Design review of a minibinder against a DUF5667 domain-containing protein

The target is a DUF5667 domain-containing protein from Ignavibacteriota.

Target sequence: MKFINSLIAIVFLSLSLTYAQNSVSPDNTLIKYYSAFLSLNLTHALDEARIIYHLSKEPSFRKDLMENEINKINQRIKDANADIANIIINTTDSKKNEIDKSLKSIDEHLAQVILDINAIHLKLKNDESISKLISDIYAQIDKAENKDHLELKRILNLKSSEDPLLVIPE

Starting binder, 76 residues: SPKRANVPKEDLDGFGVFLQELRAEVVEEIKKANGGLFDRDDESQARDIVAKIGKKVLNKIVEKALKKQDAEEAAA

Structure prediction before any mutation:
Amino acid sequence: MKFINSLIAIVFLSLSLTYAQNSVSPDNTLIKYYSAFLSLNLTHALDEARIIYHLSKEPSFRKDLMENEINKINQRIKDANADIANIIINTTDSKKNEIDKSLKSIDEHLAQVILDINAIHLKLKNDESISKLISDIYAQIDKAENKDHLELKRILNLKSSEDPLLVIPE
Amino acid sequence: SPKRANVPKEDLDGFGVFLQELRAEVVEEIKKANGGLFDRDDESQARDIVAKIGKKVLNKIVEKALKKQDAEEAAA
Repeated sequence: MKFINSLIAIVFLSLSLTYAQNSVSPDNTLIKYYSAFLSLNLTHALDEARIIYHLSKEPSFRKDLMENEINKINQRIKDANADIANIIINTTDSKKNEIDKSLKSIDEHLAQVILDINAIHLKLKNDESISKLISDIYAQIDKAENKDHLELKRILNLKSSEDPLLVIPE
Repeated sequence: SPKRANVPKEDLDGFGVFLQELRAEVVEEIKKANGGLFDRDDESQARDIVAKIGKKVLNKIVEKALKKQDAEEAAA
């Protein structure tokens, strides 16, 4: 009787602690989703930068197609910045200090992409070469996703195998 | 003045299930359009569709939580 009652109390207390712990970490769950959205936006922006590179090498250069693809990159960066803001809002103050360097680096890389996009618009108007700017756009986005965001995920313990947007082939 | 939304765990869990079901539906619709084929480009398209719809739904869940918080603060 006495040992059974003690075991029931221990189990009940453990269940209560488990519920409290699971209920108290909604910020990590939201961060997981916003980080997955960020990765998607940046990886698609890399794909779009690759398309722009190939368009710039075609013998028959189409300025209108180039501007359409650049606008897609611009929108991806805009959406990525919103995802970053939501990561920051939902990160605890102690974790903010740990990811601050990565966040600043992502912000700098994405700001440079916007500067490169603006420079491309001017160069297209003046029929000037844009190949260096296209290469820099790709390099900046690649560093933001595959270096800085990867480090941020490591610090926040966000595993790629737990990406909620991962499509599993059958 | 952005602020942290206190989203109930039930709503976050339900969103996770919604994403899994949406992902399965999008994959099946793409396969049907491609005669049963599903390559790397199709995977990328599926992820993009799921993310666009999922972000809209998540934004509504977050907005609901923020409105509830605002109403509670106004009543205090």

All structures and outcomes described here were computed, and none was measured.

Round 1 introduced F15R and A46G into the starting binder, and predicted binding was sharply reduced. F15, in helix 1, had packed against target Y33, while A46, in helix 2, had grazed target V167. The variant could not be placed reliably on the target. Losing an aromatic contact and putting glycine into a helix could both have contributed.

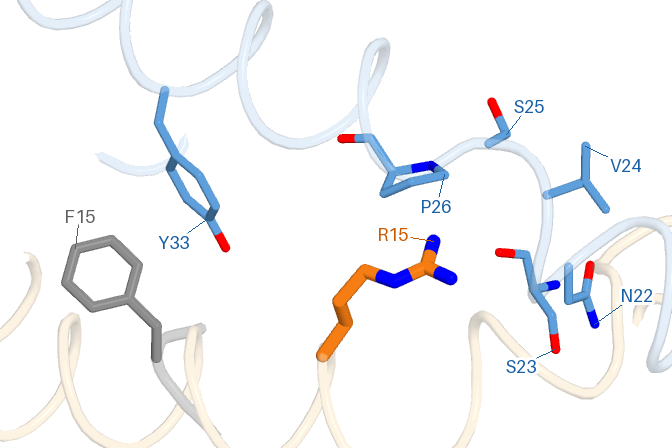
F15R near target V24 and Y33, with the variant overlaid on the earlier pose (old side chain gray, new orange, target residues blue). Each close-up shows one of several predicted models, with close polar atoms joined by dashes; the text counts only contacts that most of the models share.

In round 2, K9E with R47N was computed to be unfavorable. Position 9 had little contact either way. In helix 2, asparagine kept R47's packing on target L40 but lost its salt bridge to target D163 and its contact with target V167. The pose shifted, and binder R23 and F38 also lost contacts with that C-terminal loop, suggesting a looser hold on it. The starting design remained the incumbent.

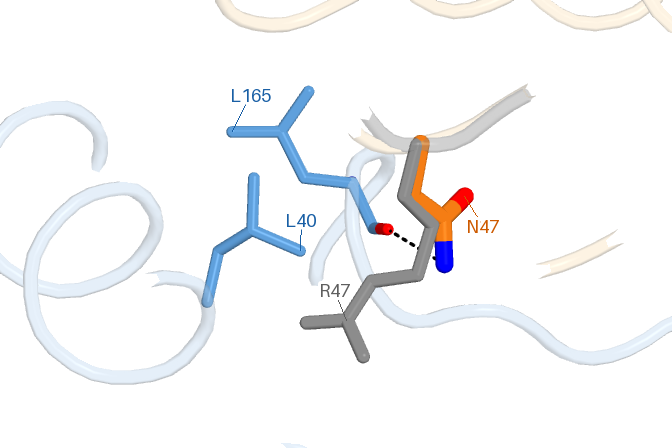
R47N near target L40 and L165, with the old binder overlaid on the new pose.

Round 3 tested E21K alone, which was predicted to bind more tightly and became the incumbent. Neither side chain at this helix 1 position touched the target consistently, so direct contacts do not explain the gain. The pose shifted, bringing binder V62 onto target L30 and taking binder L12 off target T29.

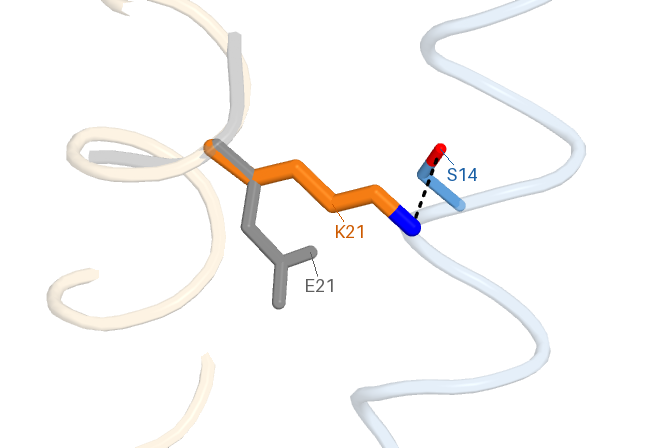
E21K near target S14, with the old binder overlaid on the new pose.

Round 4 paired R23S with E25L, and predicted binding was unchanged. R23, in helix 1, had hydrogen-bonded to the backbone of target P164 and L166. Serine instead packed on target L166 and bonded to the backbone of target V167, perhaps an even trade. L25 only brushed target L7. Neither mutation was kept.

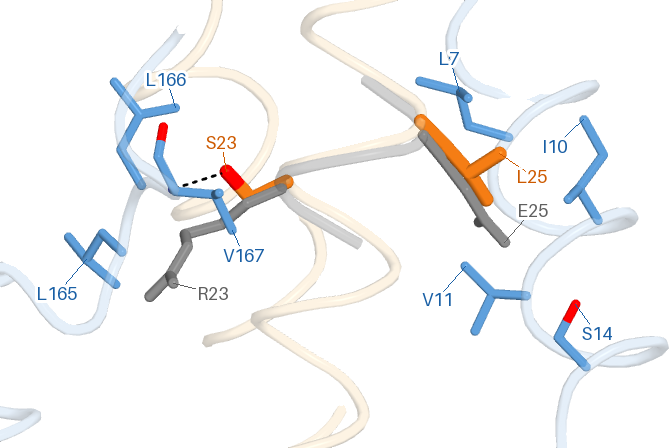
R23S and E25L with target L7, V11, L166 and V167.

The round 5 variant, carrying R4F and V17I, was predicted to bind more weakly and was dropped. R4, in the binder's N-terminal loop, had hydrogen-bonded to the backbone of target I89 and T91 and packed on target N90. Phenylalanine, whose side chain cannot donate such bonds, made only glancing contact. I17 gained packing on target N22, so position 4 was the likelier cause.

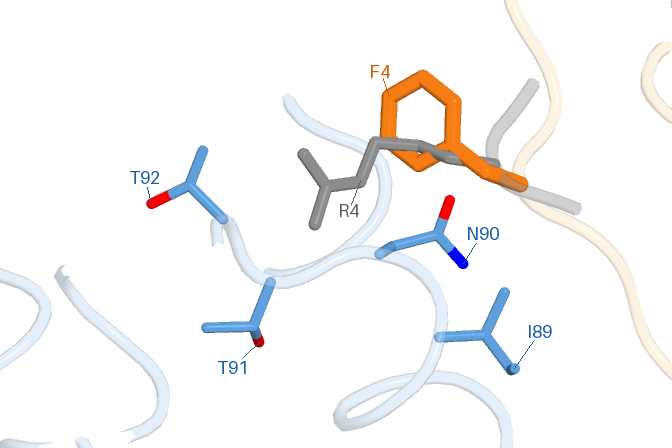
R4F beside target I89, N90 and T91.

Round 6 brought G16Y and S44R, and predicted binding was improved. In helix 1, a glycine that had hardly reached target Y33 became a tyrosine packing on target V24. In helix 2, a serine skimming target H44 became an arginine that packed on target H44 and D47 and formed a salt bridge with the latter. Both added contacts, so neither could take sole credit. The pair joined E21K in the incumbent.

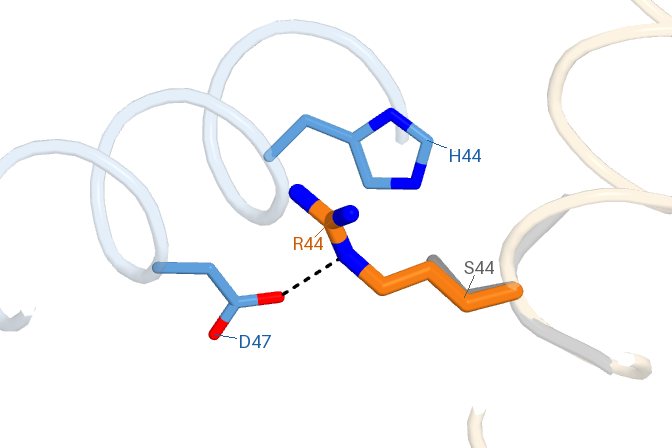
S44R beside target H44 and D47.

F15L and A46R, in round 7, were computed to be unfavorable and were discarded. Leucine still packed on target Y33, but R46 gave up alanine's packing on target V167 and only grazed target L165. Binder F38 and R47 also lost V167, and R47 lost its salt bridge to target D163. The bulky arginine may have displaced the loop, although losing the ring at position 15 could also have mattered.

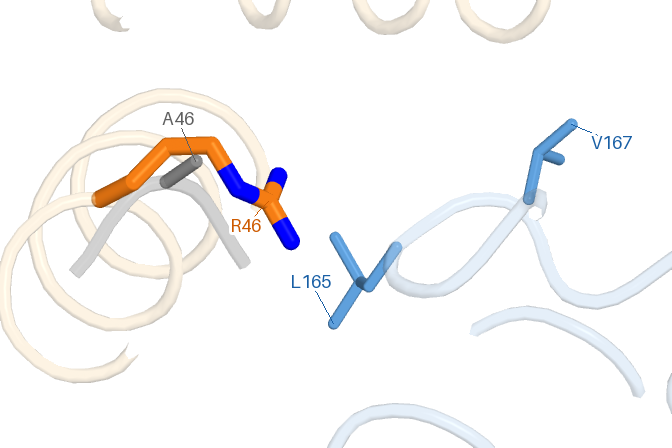
A46R near target L165 and V167.

With R4L and Y16L in round 8, predicted binding was reduced, and the incumbent stood. L4 kept the packing on target N90 but lacked the hydrogen bonds to the target backbone, while L16 lost target V24 and made only faint contacts nearby. Both replacements of R4 had now removed those bonds and fared worse, which suggested that they mattered, though neither was tested alone.

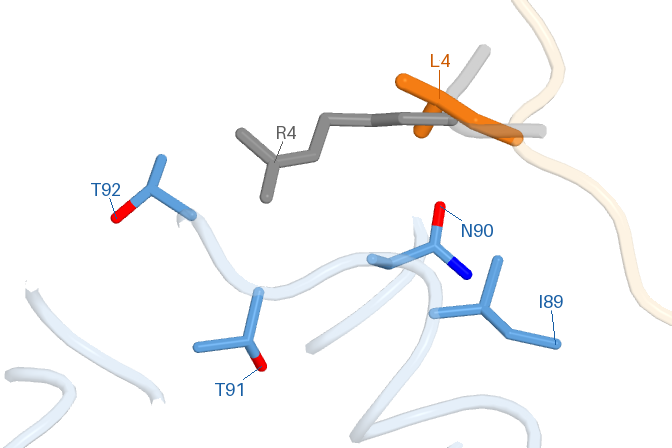
R4L beside target I89, N90 and T91.

Round 9 combined F18K and V50L, with no appreciable change in predicted binding. In helix 1, lysine gave up phenylalanine's packing on target L15. In helix 2, the larger leucine turned a marginal contact with target L165 into packing. The effects may have cancelled, or both may have been small. The pair was not retained.

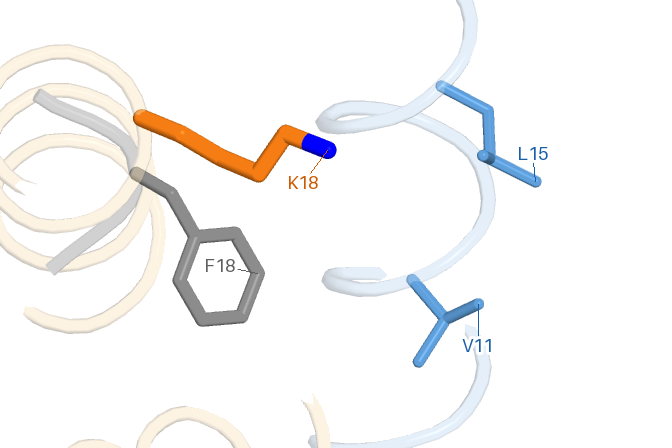
F18K near target V11 and L15.

R23M and R44K, in round 10, were computed to be neutral and were set aside. Methionine exchanged a hydrogen bond to the backbone of target L166 for nonpolar packing on target I168 and P169. Lysine preserved the salt bridge to target D47, as suits another long cation, but no longer packed on target H44.

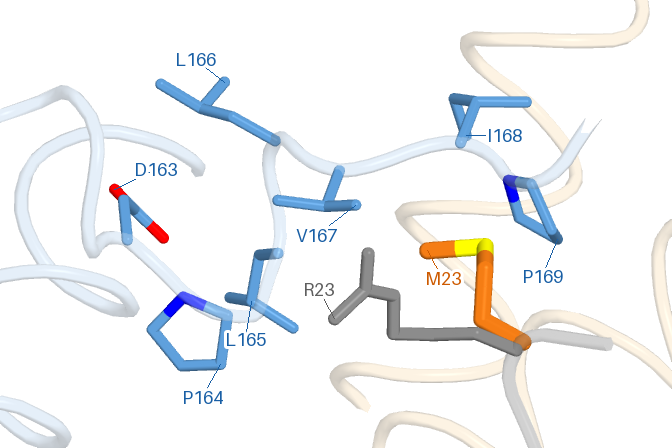
R23M along target L166, I168 and P169.

Round 11 tried Y16F and Q45L, and predicted binding stayed level. Phenylalanine packed on target V24 as tyrosine had, suggesting that the hydroxyl was dispensable. Position 45, in helix 2, had no lasting target contact before or after. The incumbent was retained.

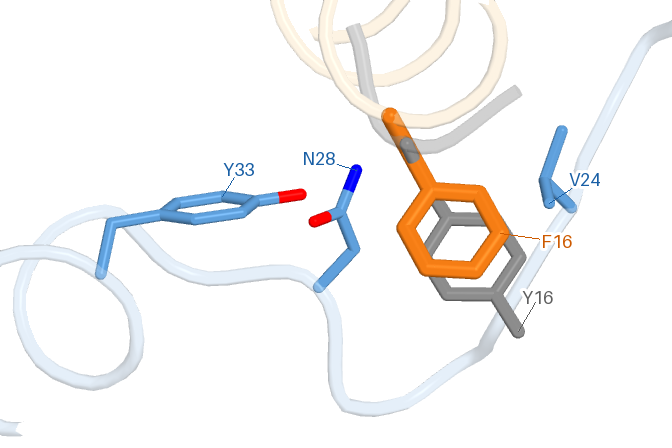
Y16F with target V24, N28 and Y33.

In round 12, D11E with V62E was predicted to bind about as tightly as the incumbent and did not replace it. Position 11 lost only a faint contact with target Y19. In helix 2, E62 traded valine's packing on target L30 for packing and a hydrogen bond with target Y34, so this site appeared to accept a polar alternative.

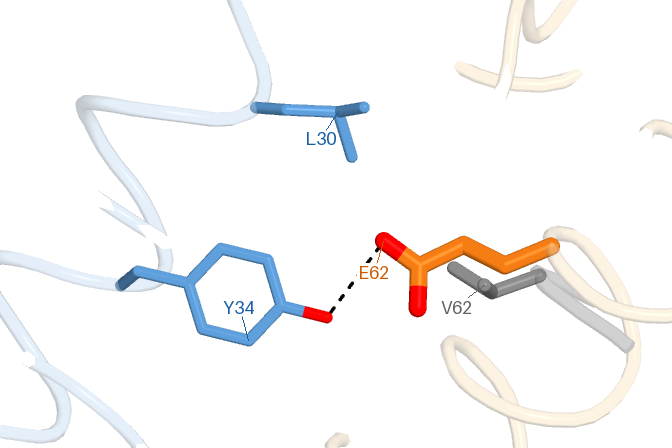
V62E between target L30 and Y34.

Round 13 tested A46S alone, which left predicted binding unchanged and was not kept. Serine made less contact with target V167, and binder R47 lost its salt bridge to target D163. That bridge therefore seemed less important than rounds 2 and 7 might have implied.

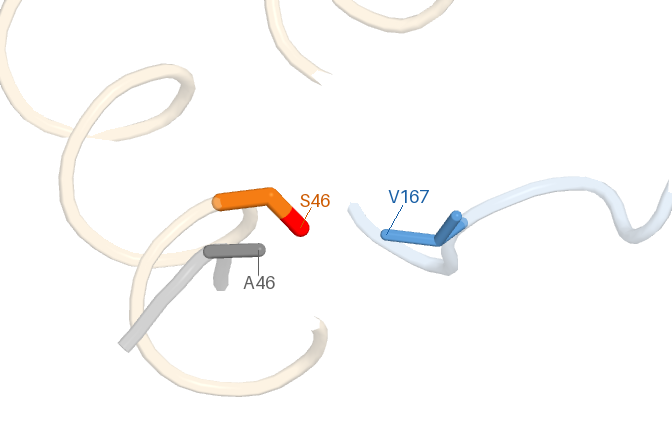
A46S beside target V167.

For E25W and R44S in round 14, the computed effect was negligible, and the incumbent stayed. Tryptophan added helix 1 packing on target L7 and I10. Serine hydrogen-bonded to target H44 but surrendered the salt bridge to target D47. Either the new contacts compensated, or R44 had supplied little of the round 6 gain.

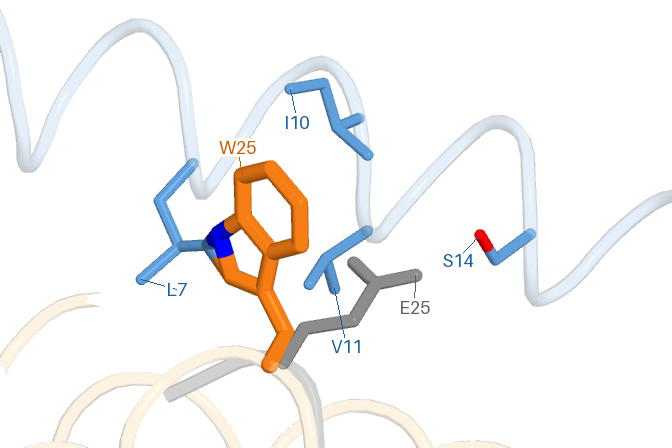
E25W near target L7 and I10.

Round 15 paired E25K with R47Q, and the variant was predicted to bind more tightly, becoming the incumbent. K25 had no persistent target contact. Q47 gave up arginine's contacts with target D163 and V167, but packed on target H44 and L166 and hydrogen-bonded to H44 and the L166 backbone. Glutamine is one carbon longer than the asparagine of round 2, which may have let its amide link the target's helix and loop. A contribution from the charge reversal at position 25 could not be excluded.

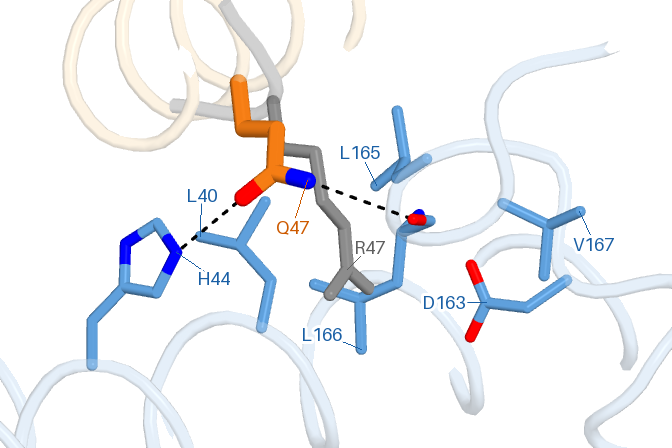
R47Q among target L40, H44, D163 and L166.

This design was the best overall. It carried G16Y, E21K, E25K, S44R and R47Q, had a confidently modelled interface, and was predicted to bind much more tightly than the start.

Final sequence: SPKRANVPKEDLDGFYVFLQKLRAKVVEEIKKANGGLFDRDDERQAQDIVAKIGKKVLNKIVEKALKKQDAEEAAA

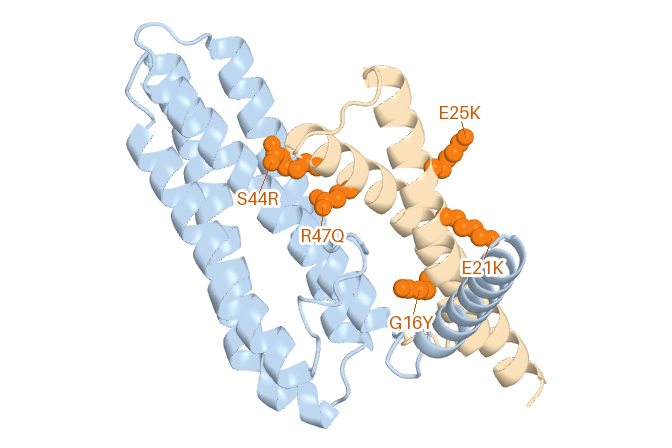
The final complex, with the target pale blue, the binder pale orange and side chains that differ from the start as orange spheres.

The predictions favored a nonpolar core with polar anchors around it. Binder L12, F15, L19, A51 and L58 covered target L30, Y33, Y34, F37 and L40, and binder D48 and K55 formed salt bridges with target R76 and D83. Of these positions, only 15 was varied, so the case for the others rested on contacts alone.

Among the tested sites, the predictions favored arginine at binder position 4 to bond with the backbone of target I89 and T91, phenylalanine at 15 against target Y33, an aromatic ring at 16 against target V24, and glutamine at 47 between target H44 and L166. Arginine or lysine at 44 paired with target D47, although serine was tolerated alongside W25. Alanine or serine suited position 46, and positions 23 and 62 accepted varied chemistry. Glutamate-to-lysine mutations at 21 and 25 appeared in improved designs without steady contacts to explain them.

The predictions argued against nonpolar replacements for R4, leucine at 16, asparagine at 47, glycine or arginine at 46 and, most of all, F15R combined with A46G. Each of these cautions came from a double mutant, so the cost of any single mutation remained an inference.